# A nanobody against an integron protein from Erythrobacteraceae

Target sequence: MARLTFLLIAAGLSLSACSGDASDRDSAGGPTARTLPEVAAQPVRIGFDGPRFDACAGYGVVTNLNPRGDNYLSVRAAPNGNAEEIDRLGPNKGVSMCQQVGNWIGVVYAEEGEEGEGIDRCGTGSPVPNVRVYEGPCKSGWVNENFVELVAG

Starting nanobody, numbered sequentially along the chain: QVQLVESGGGLVQAGGSLRLSCAASGRTKSIRSMGWFRQAPGKEREIVGAIRWLGSAAYYADSVRGRVTISRDYAQNTVYLQMNSLKPEDTAVYYCAADTVSDNFIVTAEEDYDYWGQGTQVTVSS

A model of the two together, with the target as the first chain:
Amino acid sequence: MARLTFLLIAAGLSLSACSGDASDRDSAGGPTARTLPEVAAQPVRIGFDGPRFDACAGYGVVTNLNPRGDNYLSVRAAPNGNAEEIDRLGPNKGVSMCQQVGNWIGVVYAEEGEEGEGIDRCGTGSPVPNVRVYEGPCKSGWVNENFVELVAG
Amino acid sequence: QVQLVESGGGLVQAGGSLRLSCAASGRTKSIRSMGWFRQAPGKEREIVGAIRWLGSAAYYADSVRGRVTISRDYAQNTVYLQMNSLKPEDTAVYYCAADTVSDNFIVTAEEDYDYWGQGTQVTVSS
């Protein structure tokens, strides 16, 4: 009596095999699992103006936020709206504007709570010998260009 | 969706100076490079110089190197061409142009510029 496990086998096999693997039935549903955030991170590059100029030529501030909505600007790991959000910036946060990719700006900025958020803290107000990935002490990532206002060049 | 309007052209004596202005409006955040071109009578249009909008790098054609400077005013979305030591050979229609595609580098070829002003006449008398 207690060894009659055939009912458990039938239930277990039916459930495990059907929903996940029924690709024909789920031809519209199956793809959603593959559209998850697999957008690879893309580091910000600096030095596009060459070795005689600052590594990041632009300086901007966060603007155009909705104060009655989220009131922050997402920083993304890649220049893509589907990329992982890696940080959030408040209104008027200052950022170095270092790279353009379509509608996305690669930015470098000091952490919140750091006094004197000058460009030189991050090394972006000084030359680099060639175009390279930013590997300095500050944070970097990608923001939509509509939410950053260029204030100095 | 970018509009460009040149101004500041006119008649000037050889050895004189002139500053041209190019005011941009519309989708100005899309601008990557700004260029100045000129077309003398009977000649093909040629680049004078160009700058990146986000950046400090500039290009100048050899025929004008050392006599012209391009500068910009971010608040006014305006680019300037300062021309000094003008020669009769500088007589041309001067055009402002914008590149909205080339993300990080100056473009210098005419065909890479998407939007154009109507031009302003510069005449250098001897």

All structures and binding effects described here are computed predictions, and none has been measured.

## CDR contacts around target Phe48 and Gln100

Trial 1 applies L54Q+N104F to the starting nanobody, which is the first template. Leu54 in CDR2 rests against target Met97, while Asn104 in CDR3 touches target Phe48 and hydrogen-bonds to the backbone of target Gln100. The variant ranks far lower and has no reliable docking. Making a greasy contact polar could be costly, as could removing a hydrogen-bonding amide, and the pair does not separate the two.

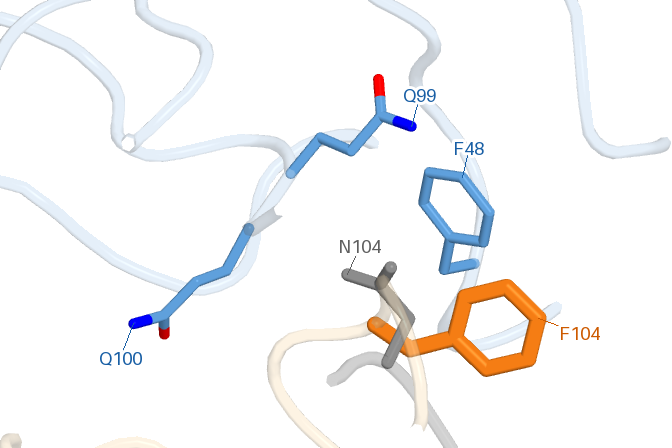
N104F beside target Phe48, Gln99 and Gln100, with the old side chain gray, the new one orange and target residues blue. These views use one predicted model apiece and draw its polar contacts as dashes; the discussion ignores those that don't recur across predictions.

In trial 2, R32L+F105W replaces a CDR1 arginine that lies against target Gln100 and bonds to the target Gly102 backbone, along with a CDR3 phenylalanine touching target Phe48. It ranks far lower, with no dependable binding mode. Leucine cannot make arginine's hydrogen bond, and tryptophan may be too bulky.

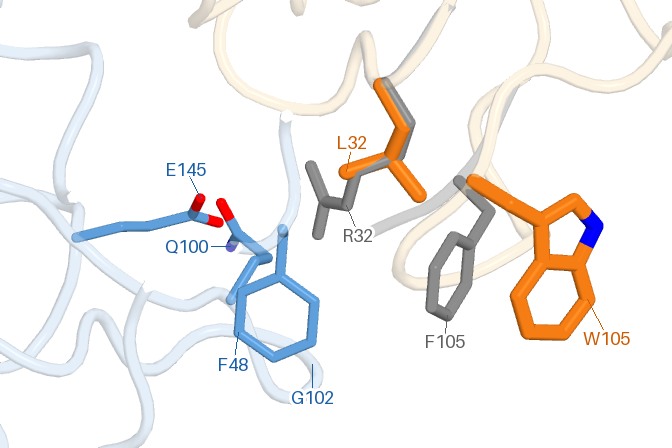
R32L+F105W laid onto the template's pose, near target Phe48, Gln100, Gly102 and Glu145.

## CDR2 and CDR3 along target Asp49, Ala57 and Gly102

Trial 3 is M34I+G55S. Met34 in CDR1 makes no consistent target contact, and Gly55 in CDR2 only grazes target Asp49 and Ala57. The variant ranks higher and becomes the template. Ile34 also stays off the target, but Ser55 hydrogen-bonds to target Asp49 and meets target Ala57. Binder Ser56 trades target Asp49 and Phe53 for a backbone bond with target Ala57 and contact with target Gly153, whose backbone now bonds to framework Tyr74. This rearrangement plausibly helps, though an internal effect of Ile34 remains possible.

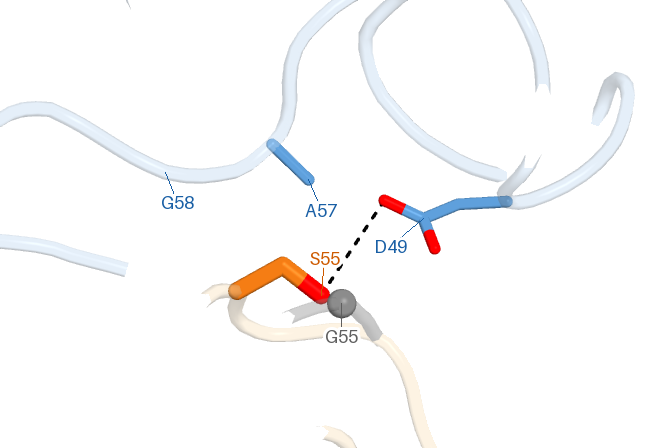
G55S with target Asp49, Ala57 and Gly58.

Trial 4, A57F+N104Y, puts aromatic rings at binder Ala57, which sits against target Asp49 and Phe53, and at Asn104, the partner of target Phe48 and Gln100. The result ranks far lower, and its placement is uncertain. Either site may lack room for a ring.

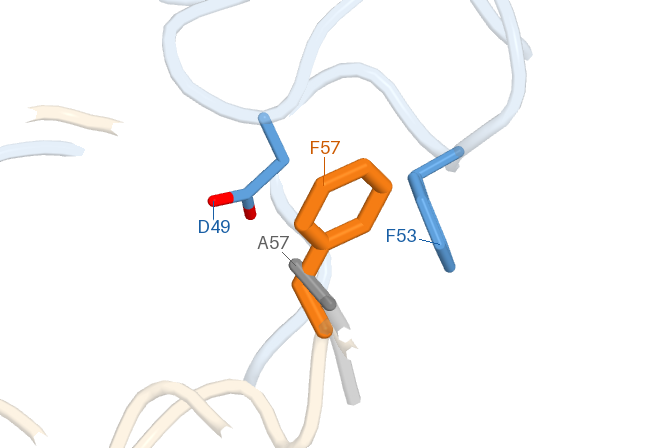
A57F laid onto the template's pose, beside target Asp49 and Phe53.

R52Q+N104Y, trial 5, pairs the same CDR3 mutation with one at CDR2's Arg52, which only brushes target Asp49 in this template. This too ranks far lower. The nanobody docks differently, and neither new residue keeps a stable contact. Losing Asn104's bond to the target backbone may release the loop, though the lost charge could also matter.

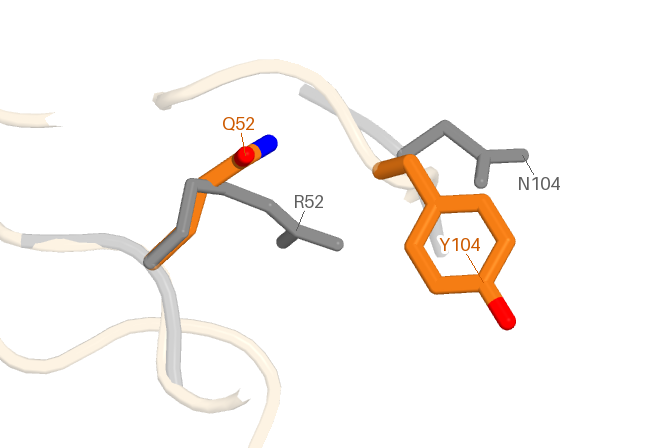
R52Q+N104Y with the old binder laid onto the new pose, where no target residue is close enough to draw.

Trial 6 brings S56M+V101K. Ser56 has its backbone bond with target Ala57 and touches target Gly153, whereas CDR3's Val101 has no lasting contact. The pair ranks far lower, without a convincing pose. Methionine may be too long here, and the contacts say nothing about the lysine.

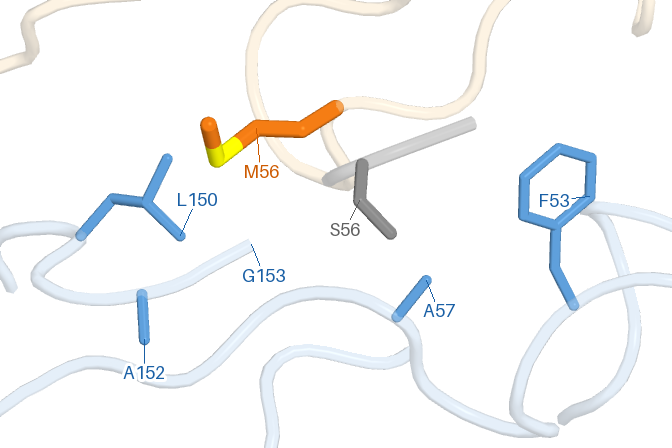
S56M laid onto the template's pose, among target Phe53, Ala57, Leu150, Ala152 and Gly153.

Trial 7, L54I+S56A, makes conservative mutations at the leucine on target Met97 and that same serine. It ranks far lower. Ile54 touches target Leu150 instead of Met97, and Ala56 merely skims target Phe53. Hydrophobicity alone seems insufficient: the altered branching, the smaller side chain or both may unseat CDR2.

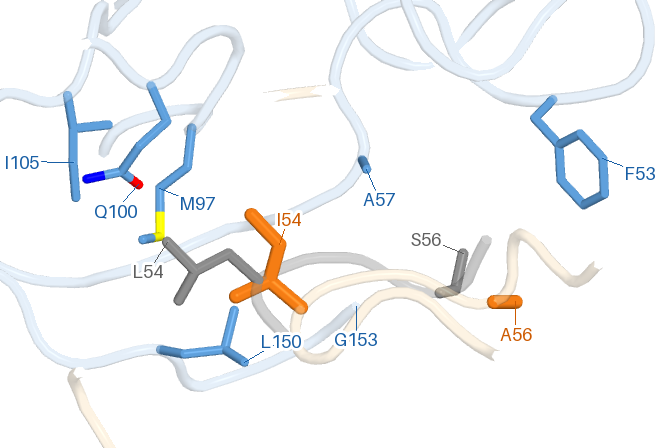
L54I+S56A with target Phe53, Ala57, Met97, Leu150 and Gly153.

Trial 8 tests L54I+D103F, again changing the partner of target Met97. Asp103 in CDR3 leans on target Gln100 and hydrogen-bonds to the target Gly102 backbone. The ranking is far lower, and no trustworthy complex emerges. Phenylalanine cannot supply that bond, but Ile54 is already suspect.

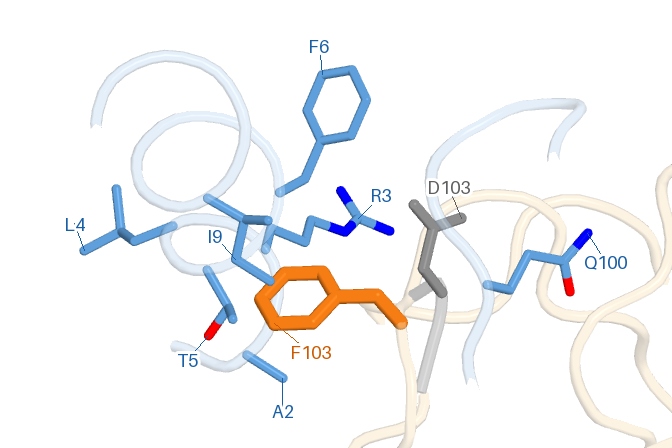
D103F laid onto the template's pose, with target Gln100 and N-terminal residues including Phe6 and Ile9.

In trial 9, D103Q+N104V changes both CDR3 neighbors that bond to the target backbone, at Gly102 and Gln100 respectively. The variant ranks far lower and finds no settled position. These bonds probably depend on short polar side chains; glutamine is longer and valine is nonpolar.

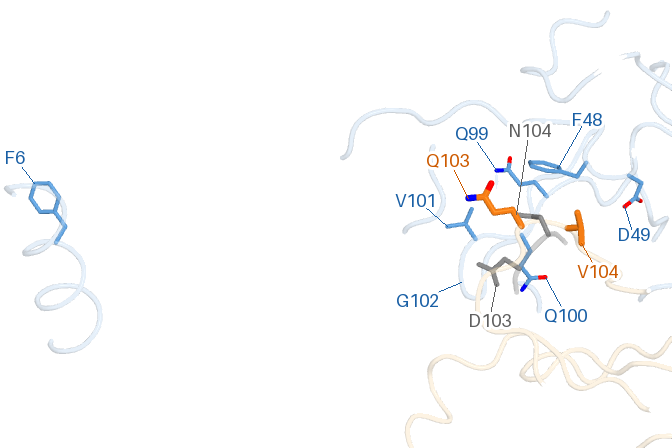
D103Q+N104V near target Phe48, Gln100, Val101 and Gly102.

Trial 10, D103Q+E111P, combines the same mutation opposite target Gly102 with one at CDR3's Glu111, which has no regular target contact. Once more the design ranks far lower, with its docking unresolved. This adds to the case for Asp103, although proline could distort the loop by itself.

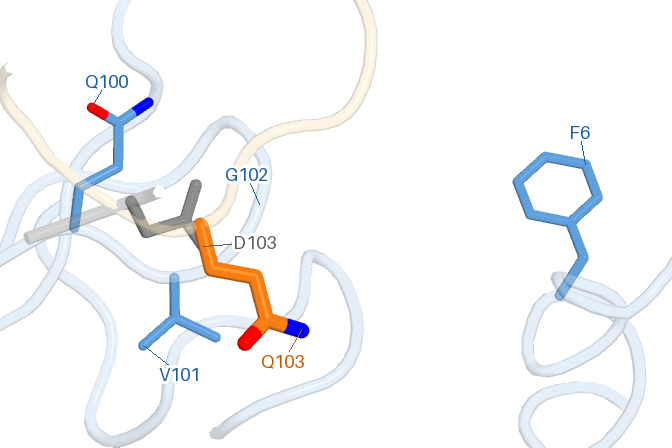
D103Q beside target Phe6, Gln100, Val101 and Gly102.

## The target surface around Met97 and Leu150

Trial 11 replaces two aromatics with W53R+F105V. Trp53 in CDR2 hardly reaches target Leu150, and Phe105 touches target Phe48. The variant ranks far higher and is the new template. Arg53 only brushes target Met97, Gln100 and Leu150, and Val105 has no persistent contact. Asn104 gains target Gln99, while Ser55 and Ser56 lose their close contacts with target Ala57, and Ser56 that with Gly153. The contacts do not explain so large a gain. Shedding bulk or adding positive charge near an acidic surface might contribute.

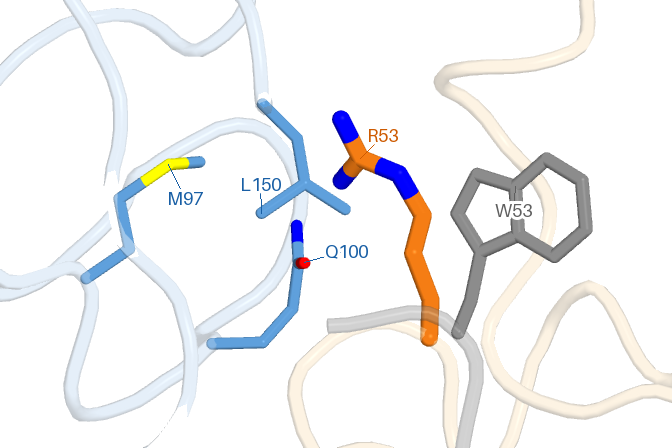
W53R with the old binder laid onto the new pose, near target Met97, Gln100 and Leu150.

Trial 12 is R52K+L54R. Arg52 now forms a salt bridge with target Asp49, and Leu54 rests on target Met97 and Leu150. This variant ranks far lower. Yet Lys52 keeps the bridge, Ser55 and Ser56 recover their contacts, and Arg54 touches target Met97 and Ile105 while pairing with target Glu145. Binder Lys29 loses its contact with that glutamate. One possibility is that a new salt bridge cannot repay placing a charge in a hydrophobic patch.

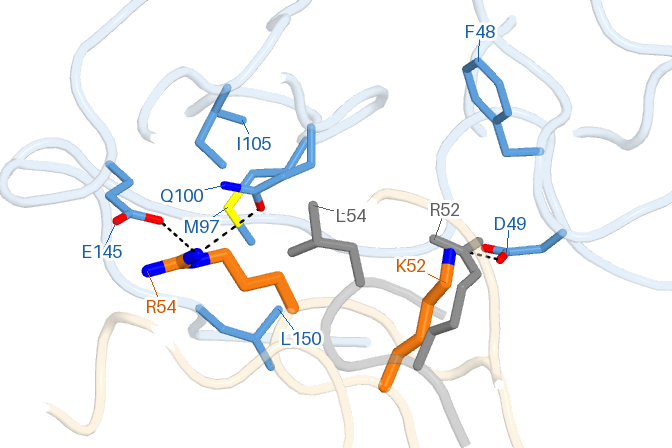
R52K+L54R with target Asp49, Met97, Ile105, Glu145 and Leu150.

## The CDR2 turn and target Phe53

In trial 13, S55G+S56V changes Ser55, hydrogen-bonded to target Asp49, and Ser56, now only loosely touching target Asp49, Phe53, Ala57 and Gly153. The design ranks higher and takes over as template. Gly55 makes only glancing contacts, but Val56 nestles against target Phe53, Ala57 and Gly153 and bonds to target Asp49 through its backbone. Arg52 gains target Phe48, and Leu54 forms a backbone bond with target Gly58. Valine likely fills this spot better, perhaps helped by glycine's flexibility. Ser55's hydrogen bond appears dispensable in this setting.

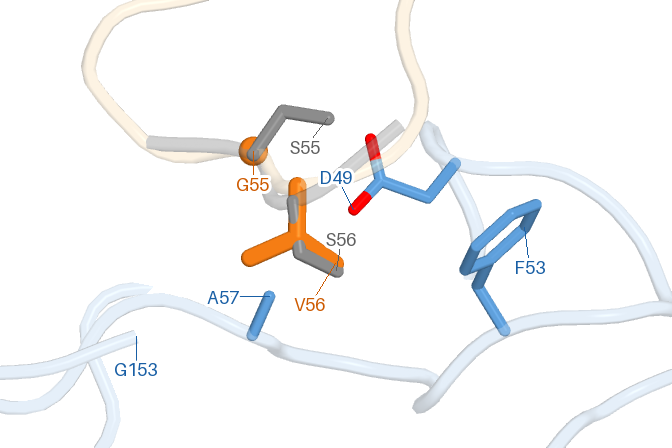
S55G+S56V against target Asp49, Phe53, Ala57 and Gly153.

Trial 14, R52Q+G55A, alters the arginine that touches target Phe48 and pairs with target Asp49, plus the glycine skimming target Asp49 and Ala57. It ranks far lower. Gln52 holds no steady contact, Ala55 remains marginal, and Leu54 loses its bond to target Gly58. Arg53's new links to target Gln100 and Glu145 do not compensate. The missing salt bridge is a likely cause, though alanine may also strain the turn.

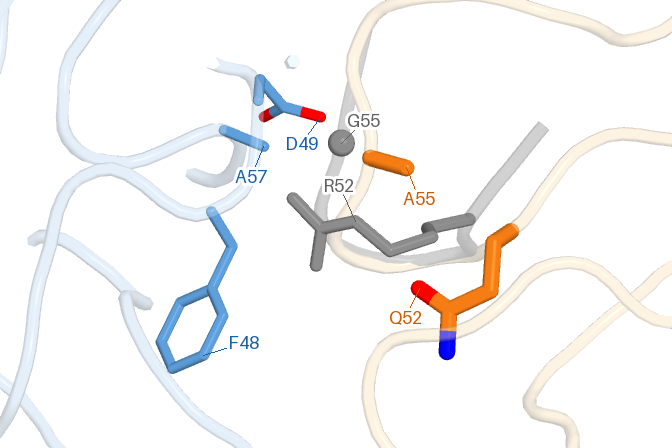
R52Q+G55A near target Phe48, Asp49 and Ala57.

Trial 15 introduces L54V+G55Y, at the leucine engaging target Met97 and Gly58 and the lightly contacting glycine beside it. The variant ranks far lower and cannot be placed with confidence. Valine may fall short of the methionine, and tyrosine may crowd the turn.

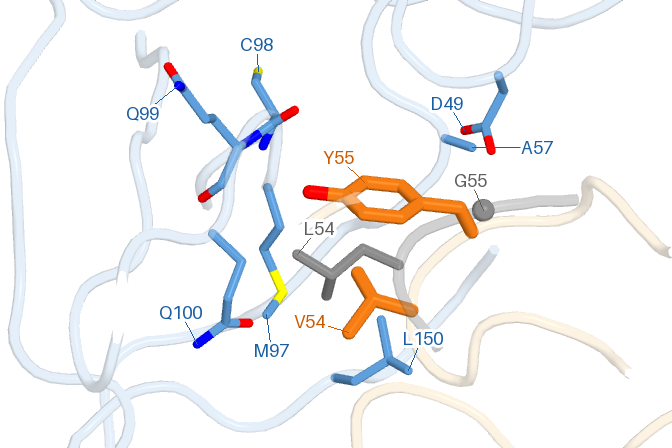
L54V+G55Y with target Asp49, Ala57, Met97, Gln100 and Leu150.

Trial 16 is V56A+D103T. Val56 sits against target Phe53, Ala57 and Gly153, while Asp103 touches target Gln100 and Val101 and bonds to target Gly102. The pair ranks far lower. Ala56 keeps target Phe53 and the backbone bond to Asp49 but loses the rest, and Thr103 retains only target Gln100. Binder Lys29 also leaves target Glu145 and Asn146. Both new side chains seem to fit less fully, so either could be responsible.

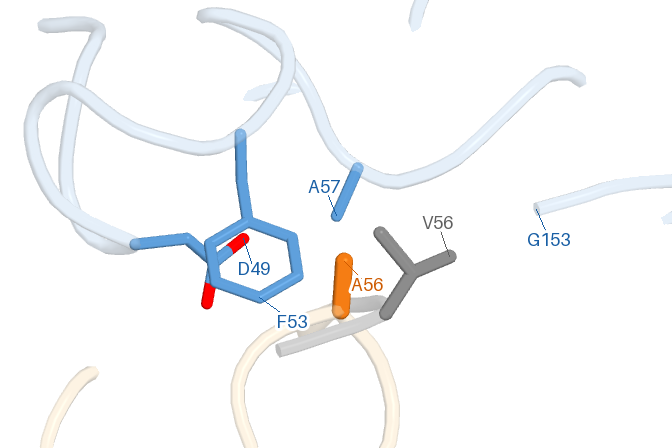
V56A beside target Asp49, Phe53, Ala57 and Gly153.

## The overall interface

The best design is the one from trial 13, carrying M34I+W53R+S56V+F105V, with position 55 back at glycine. It ranks far higher than the start, and its interface is predicted with confidence.

Final sequence: QVQLVESGGGLVQAGGSLRLSCAASGRTKSIRSIGWFRQAPGKEREIVGAIRRLGVAAYYADSVRGRVTISRDYAQNTVYLQMNSLKPEDTAVYYCAADTVSDNVIVTAEEDYDYWGQGTQVTVSS

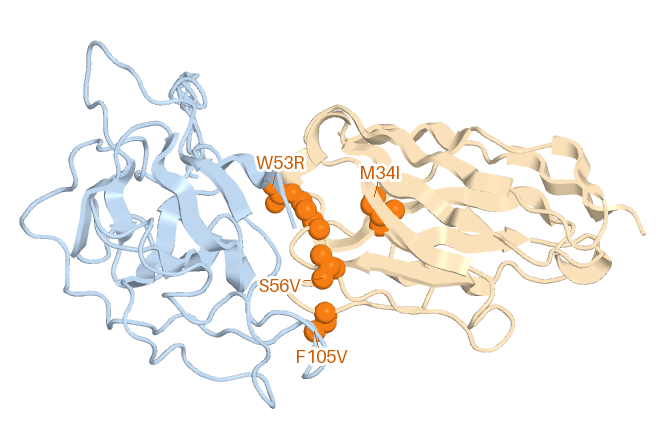
The final complex, with the target pale blue, the binder pale orange and side chains that differ from the start as orange spheres.

Because the mutations came in pairs, the preferences at single positions are inferences. In CDR2, the predictions favor Arg52 opposite target Asp49 and Phe48, leucine at 54 on target Met97, a small residue at 55, and compact, hydrophobic Val56 and Ala57 against target Phe53. In CDR3 they favor the short polar Asp103 and Asn104, which bond to the target backbone at Gly102 and Gln100.

Binder Arg32 also bonds to target Gly102 and pairs with Glu145. Lys29 pairs with target Glu149, and Tyr74 lies along target Leu150 to Gly153, though neither was varied.

The predictions favor arginine at 53 together with valine at 105 over the original aromatics. They disfavor the tested replacements of Arg32, Arg52, Leu54, Asp103 and Asn104, even conservative ones, as well as alanine or methionine at 56 and rings at 55 or 57.